Interviewer: The target is the post-transcriptional regulator from Lysinibacillus sphaericus: MQYEQLFEKIRPAIDSKIAEFKYFRYDAITAEELWRYCVEKKWRKKKVEQLRLYEVIATIFSVITI

The starting nanobody, numbered sequentially along its chain, is: QVQLVESGGGVVQPGRSLRLSCAASGSISSIVIMGWYRQAPGKQRELVASIISLDGRTNYADSVKGRFTISRDNSKNTMYLQMNSLKPEDTAVYYCYALVVFVIDEDDEEVYNYWGQGTQVTVSS

A model of the two together, with the target as the first chain:
Amino acid sequence: MQYEQLFEKIRPAIDSKIAEFKYFRYDAITAEELWRYCVEKKWRKKKVEQLRLYEVIATIFSVITI
Amino acid sequence: QVQLVESGGGVVQPGRSLRLSCAASGSISSIVIMGWYRQAPGKQRELVASIISLDGRTNYADSVKGRFTISRDNSKNTMYLQMNSLKPEDTAVYYCYALVVFVIDEDDEEVYNYWGQGTQVTVSS
């Protein structure tokens, strides 16, 4: 998994977003699937380790569908 | 530094209610998420409910939909979990948590996770 240390540091944000998907009857997704989507599509051309942590968290909460 | 202290756990019969409290102290202005996880014997810790400080958004595990309500009293820096219609499968140790982001300088941030000690909730006939 790319950026595993960052993923683990912000795991509660990811868990909250997964709960949002399930609660509002979106398709169930795994934490790894959400993370891969962010790394590959949202931060595609970026150096993720240089992103502000608020930006990372805000991106996670901005995801509507995968 | 953030400290979290839970209270309100206990033993109740199915169908009854409990209210958990989590008092936060210390550098609480940097809290981004507060919430509750639970862990039953032999299972992994799972998210129960959370509140996002940025917009007040709440999130719930599907298993507690419509039965549990998370709320926050900012004047007391206390978060609550109202648990109604309790079921035996809700039996677990409940942990208050906070995700905190500290700004070190304009280009550097640190994220920390803080956990309470846990409070036991047992639902049995």
């Amino acid at each position: 998994m790319q950026y595993e240390q960052l993923f683990e540091k912000i795991r509660p944000a990811i868990d909250s977003k997964i709960a949002e998907f399930k609660y509002f009857r979106y398709d169930a997704i795994t934490a790894e699937e959400l993370w891969r989507y962010c790394v590959e599509k949202k931060w595609r051309k970026k150096k993720v380790e240089q992103l502000r942590l608020y930006e990372v968290i805000a991106t996670i909460f901005s995801v509507i569908t995968i | 530094q953030v400290q979290l202290v839970e209270s309100g756990g206990g033993v109740v019969q199915p169908g009854r209610s409990l209210r958990l409290s989590c008092a936060a102290s210390g550098s609480i202005s940097s809290i981004v998420i507060m919430g509750w996880y639970r862990q039953a014997p032999g299972k992994q810790r799972e998210l129960v409910a959370s509140i996002i400080s940025l917009d007040g958004r709440t999130n719930y595990a599907d298993s507690v939909k419509g039965r549990f309500t998370i709320s926050r009293d900012n004047s007391k820096n206390t978060m609550y979990l109202q648990m109604n219609s309790l079921k035996p499968e809700d039996t677990a140790v409940y942990y208050c948590y906070a995700l905190v982001v500290f700004v070190i300088d304009e280009d550097d941030e640190e994220v920390y996770n803080y956990w309470g000690q846990g409070t036991q909730v047992t639902v049995s006939s």

Designer: Every structure and outcome here is a computed prediction, not a measurement.

Interviewer: Does changing the binder's glutamate 109 to aspartate and glutamate 110 to phenylalanine hold the target more firmly?

Designer: No, predicted binding is about the same. Neither the start nor this CDR3 mutant has a reliable pose, so there are no contacts to interpret. The start remains the current lead.

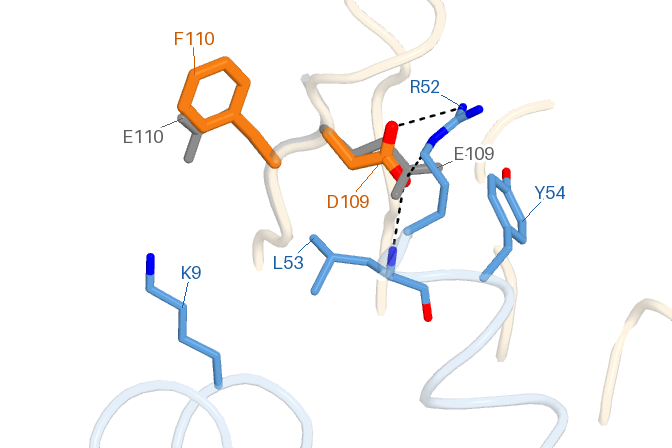
Glutamate 109 to aspartate and glutamate 110 to phenylalanine near target Lys9, Arg52, Leu53 and Tyr54, with old side chains gray, new ones orange and the target blue. Each close-up shows one of several predicted models, with close polar atoms joined by dashes; some don't hold up in repeat predictions, and the text doesn't count them.

Interviewer: Do isoleucine 52 to threonine and asparagine 113 to aspartate enhance affinity?

Designer: No, predicted affinity is diminished. CDR2 becomes more polar and CDR3 gains a charge, but the placement stays too uncertain to say why that hurts.

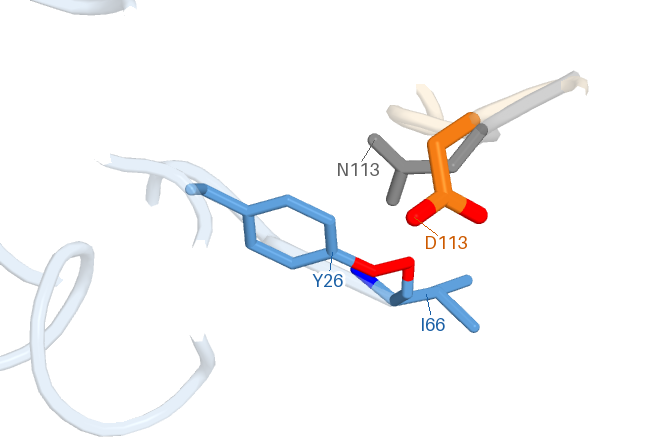
Asparagine 113 to aspartate, superimposed, with target Tyr26 and Ile66.

Interviewer: Are arginine 57 to tyrosine, in CDR2, and asparagine 113 to valine worth keeping?

Designer: No, modelled binding declines. Again there is no dependable pose to explain it.

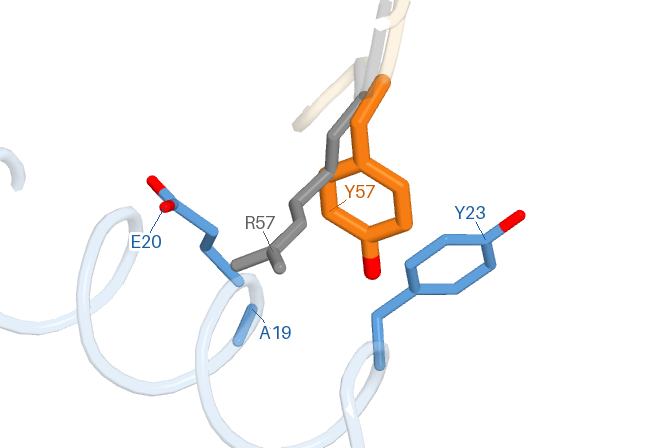
Arginine 57 to tyrosine, superimposed, with target Ala19, Glu20 and Tyr23.

Interviewer: Does aspartate 108 to tyrosine outperform the current lead?

Designer: No, they are predicted to perform alike. Trading this CDR3 charge for a ring leaves the pose unresolved, and Asp108 stays.

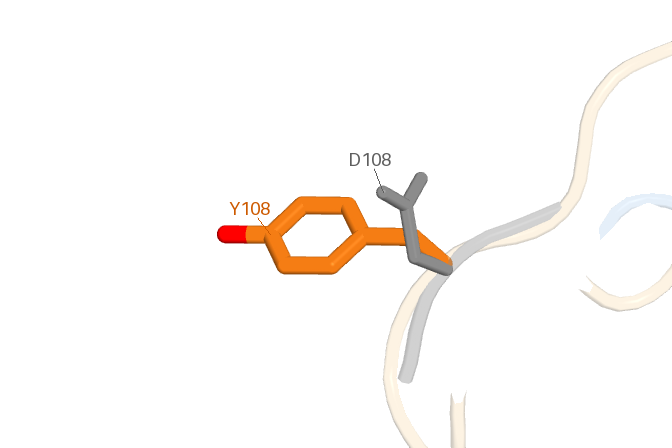
Aspartate 108 to tyrosine, with no target residue close enough to draw.

Interviewer: How do tyrosine 97 to alanine and valine 111 to threonine compare?

Designer: The mutant falls short in the prediction. CDR3 loses hydrophobic surface, but without a trustworthy pose I cannot tie that to any contact.

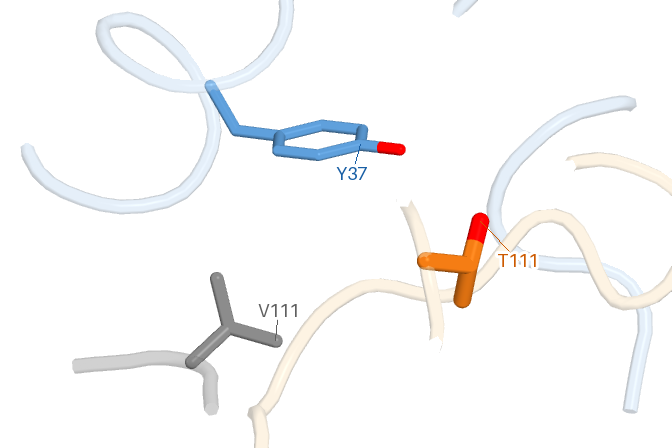
Valine 111 to threonine, superimposed, with target Tyr37.

Interviewer: Do isoleucine 33 to leucine and glutamate 106 to aspartate give a firmer hold?

Designer: Yes, the predicted hold is firmer, and this becomes the current lead. A credible pose appears, with Leu33 in CDR1 resting against the target's helical Pro12, Ala13 and Ser16. Asp106 in CDR3 makes no lasting contact. Leucine's different branching may fit those small residues better, though neither mutation is tested alone.

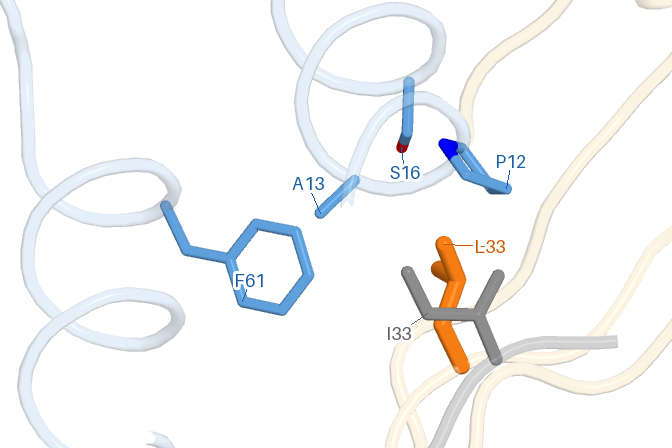
Isoleucine 33 to leucine, with target Pro12, Ala13, Ser16 and Phe61.

Interviewer: Is affinity enhanced by leucine 33 to serine with asparagine 59 to serine?

Designer: No, it is predicted to drop, and the pose becomes uncertain. In the current lead, Leu33 covers that helical patch, while Asn59 in CDR2 hydrogen-bonds to target Ser16 and lies against Glu20. Serine may be too short for either job.

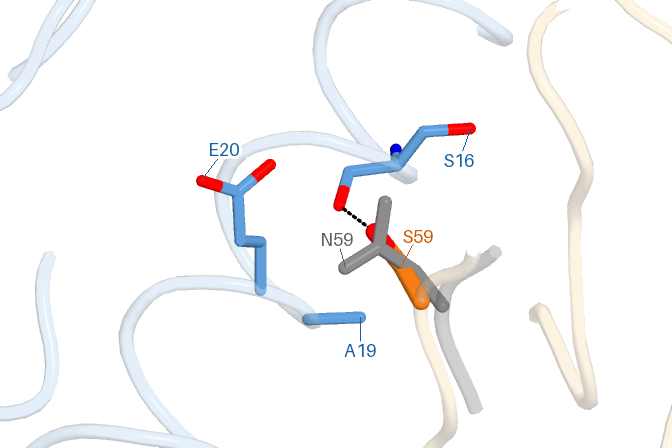
Asparagine 59 to serine, with target Ser16, Ala19 and Glu20.

Interviewer: Would phenylalanine 102 to glutamate be worth adopting?

Designer: Yes, computed binding improves, making this the current lead. Neither side chain at this CDR3 position touches the target consistently, but the binder's Glu110 gains a salt bridge to target Lys9. The benefit seems indirect, perhaps through how the loop settles.

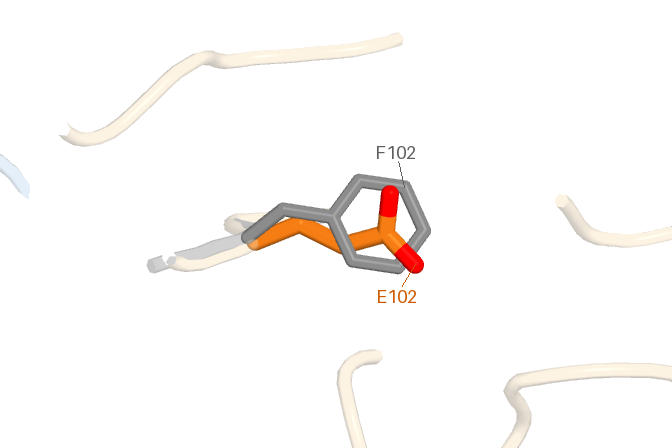
Phenylalanine 102 to glutamate, with no target residue close enough to draw.

Interviewer: Does a mutant with leucine 33 to phenylalanine and glutamate 109 to aspartate do better?

Designer: No, it underperforms badly in the model and has no reliable pose. Leu33 by now also touches target Phe61. Glu109 lies against target Arg52 and Leu53, forming a salt bridge with the first and a hydrogen bond to the second's backbone. Aspartate may not reach, or the rigid ring may not fit; the pairing leaves that open.

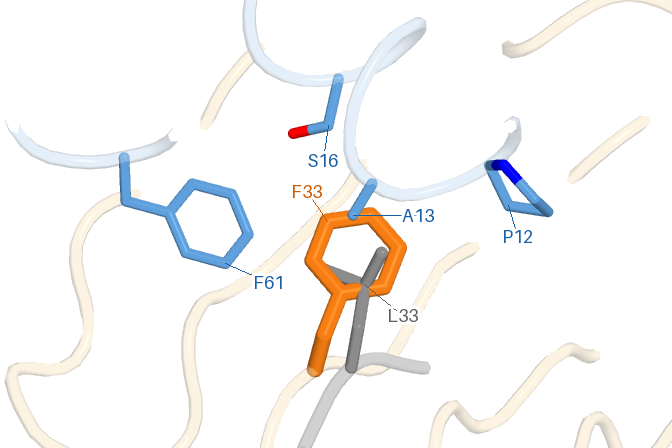
Leucine 33 to phenylalanine, with target Pro12, Ala13, Ser16 and Phe61.

Interviewer: How does tyrosine 97 to arginine compare with the current lead?

Designer: Its predicted affinity falls far short, with no convincing pose. Tyr97 packs against target Pro12, as aromatic rings often do with proline. A flexible, positive side chain is probably a poor substitute.

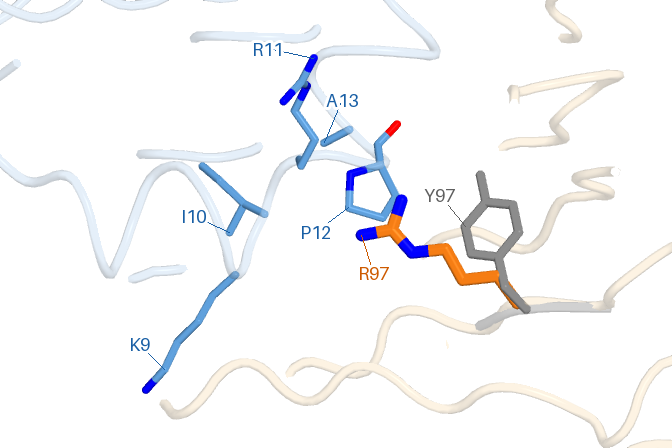
Tyrosine 97 to arginine, overlaid on the earlier pose, with target Lys9 through Ala13.

Interviewer: Does asparagine 113 to tyrosine leave the target more firmly bound?

Designer: No, much less firmly, by prediction, and the placement becomes unreliable. Asn113 hydrogen-bonds to the backbone of target Lys9. A bulky ring plausibly cannot sit so close to that helix.

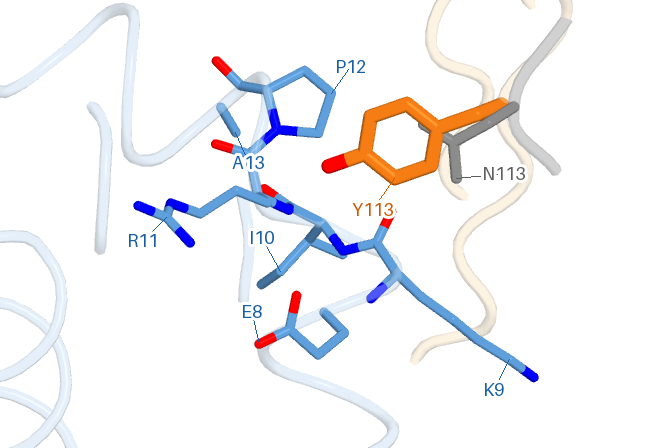
Asparagine 113 to tyrosine, overlaid on the earlier pose, with target Glu8 through Ala13.

Interviewer: Do isoleucine 52 to asparagine and asparagine 59 to glutamine raise affinity?

Designer: No, expected affinity is diminished. Asn52 still touches target Phe61, as Ile52 does. Gln59 stays against target Glu20, but hydrogen-bonds to its backbone instead of to Ser16. The binder's Leu33 also loses contact with Phe61, and Arg57 its hydrogen bond to that residue's backbone. A looser grip around Phe61 may be the cost.

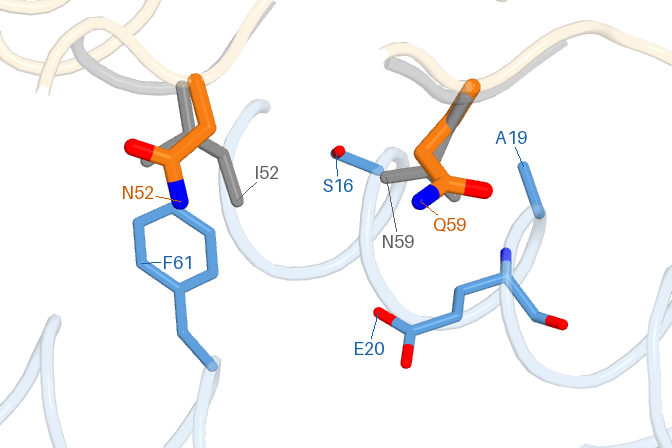
Isoleucine 52 to asparagine and asparagine 59 to glutamine, with target Ser16, Ala19, Glu20 and Phe61.

Interviewer: Are serine 30 to glutamate and leucine 33 to tyrosine worth keeping?

Designer: Yes, predicted binding improves greatly, and both enter the current lead. The pose shifts. Tyr33 leaves target Pro12 and Ala13, packs against Ser16, Glu20 and Phe61, and hydrogen-bonds to Glu20. Glu30 in CDR1 only grazes target Tyr54, where Ser30 has no steady contact.

The binder's Val32 now meets target Ile57, and framework Arg45 and Glu46 engage target Tyr23. In exchange, binder Tyr37 and Leu47 let go of target Asp15, and Ser50 of target Ser16. Tyrosine's ring and hydroxyl seem suited to this partly polar patch, but Glu30 may contribute too.

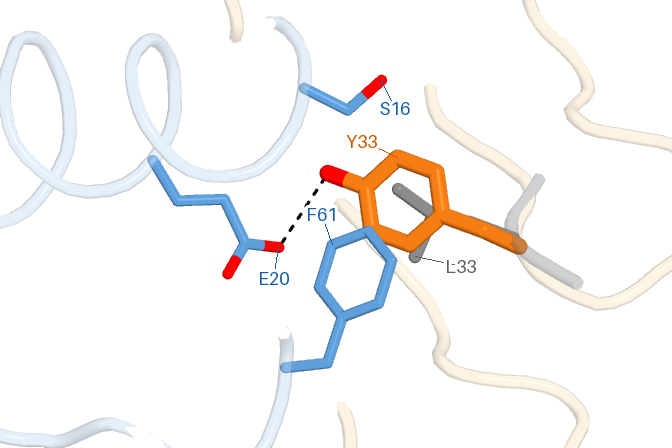
Leucine 33 to tyrosine, superimposed, with target Ser16, Glu20 and Phe61.

Interviewer: Does valine 111 to tyrosine outperform the current lead?

Designer: No, it is predicted to do far worse, with no dependable pose. Val111 nestles among target Ile10, Pro12 and Ile57, a hydrophobic spot that probably lacks room for tyrosine.

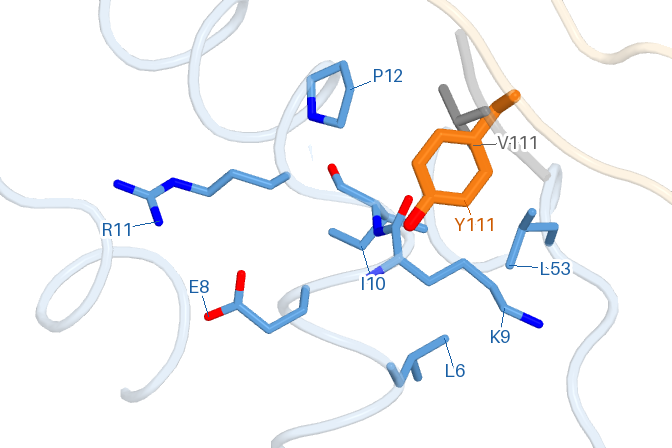
Valine 111 to tyrosine, overlaid on the earlier pose, with target residues including Ile10, Pro12 and Leu53.

Interviewer: Where do tyrosine 33 to histidine and glutamate 110 to tyrosine leave affinity?

Designer: Short of the current lead, in the model. His33 keeps the hydrogen bond to target Glu20 and the contact with Phe61, but loses the packing on Ser16 and Glu20. Tyr110 lies against target Lys9, as Glu110 does. The smaller ring at 33 or the lost charge beside Lys9 could be responsible.

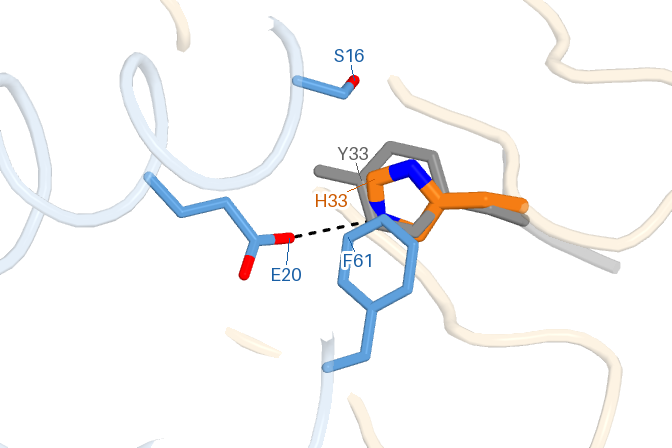
Tyrosine 33 to histidine, with target Ser16, Glu20 and Phe61.

Interviewer: Do aspartate 108 to tyrosine and glutamate 109 to methionine tighten the hold?

Designer: No, the computed hold is far weaker, and the pose is unresolved. In the current lead, Asp108 forms a salt bridge with target Lys9. Glu109 hydrogen-bonds to Lys9 through its own backbone, and both packs against target Leu53 and bonds to its backbone. Removing both acids likely undoes this anchoring. Tyr108 makes little difference in the starting design, but there it has no established bridge to break.

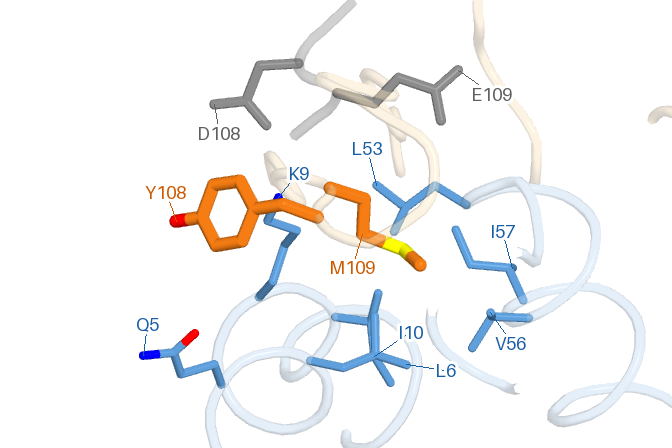
Aspartate 108 to tyrosine and glutamate 109 to methionine, overlaid on the earlier pose, with target residues including Lys9, Leu53 and Ile57.

Interviewer: Which design is best overall?

Designer: The one carrying Glu30, Tyr33, Glu102 and Asp106, which has a confident modelled interface and is predicted to bind far better than the start: QVQLVESGGGVVQPGRSLRLSCAASGSISEIVYMGWYRQAPGKQRELVASIISLDGRTNYADSVKGRFTISRDNSKNTMYLQMNSLKPEDTAVYYCYALVVEVIDDDDEEVYNYWGQGTQVTVSS

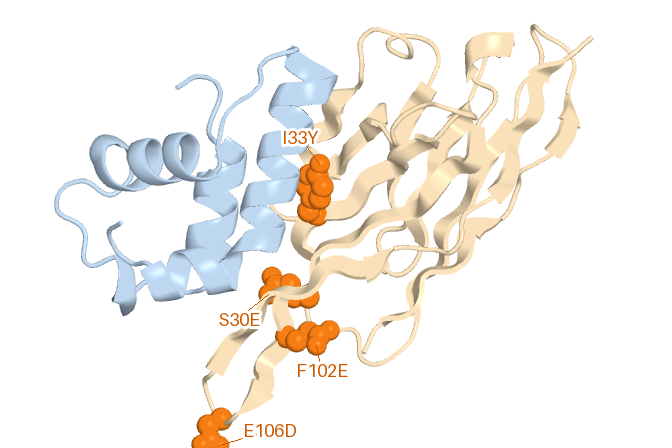
The final complex, with the target pale blue, the binder pale orange and side chains that differ from the start as orange spheres.

Interviewer: What does this target want from a binder?

Designer: The predictions favor nonpolar cover for its mostly helical face, secured by hydrogen bonds. On the binder, that means tyrosine at 33 to span target Ser16, Glu20 and Phe61, with Ile52 and Leu99 also against Phe61. Ser50 adds a hydrogen bond to target Glu20, Tyr97 one to Ser16, and Arg57 one to the Phe61 backbone. Framework Leu47 covers target Tyr23 and Phe24.

In CDR3, they favor acids at 108 to 110 near target Lys9, and compact side chains at 111 and 113 against Pro12. They argue against tyrosine at either of those two positions and arginine at 97. Removing the acids or making 52 polar also looks unfavorable, though that evidence comes from paired mutations.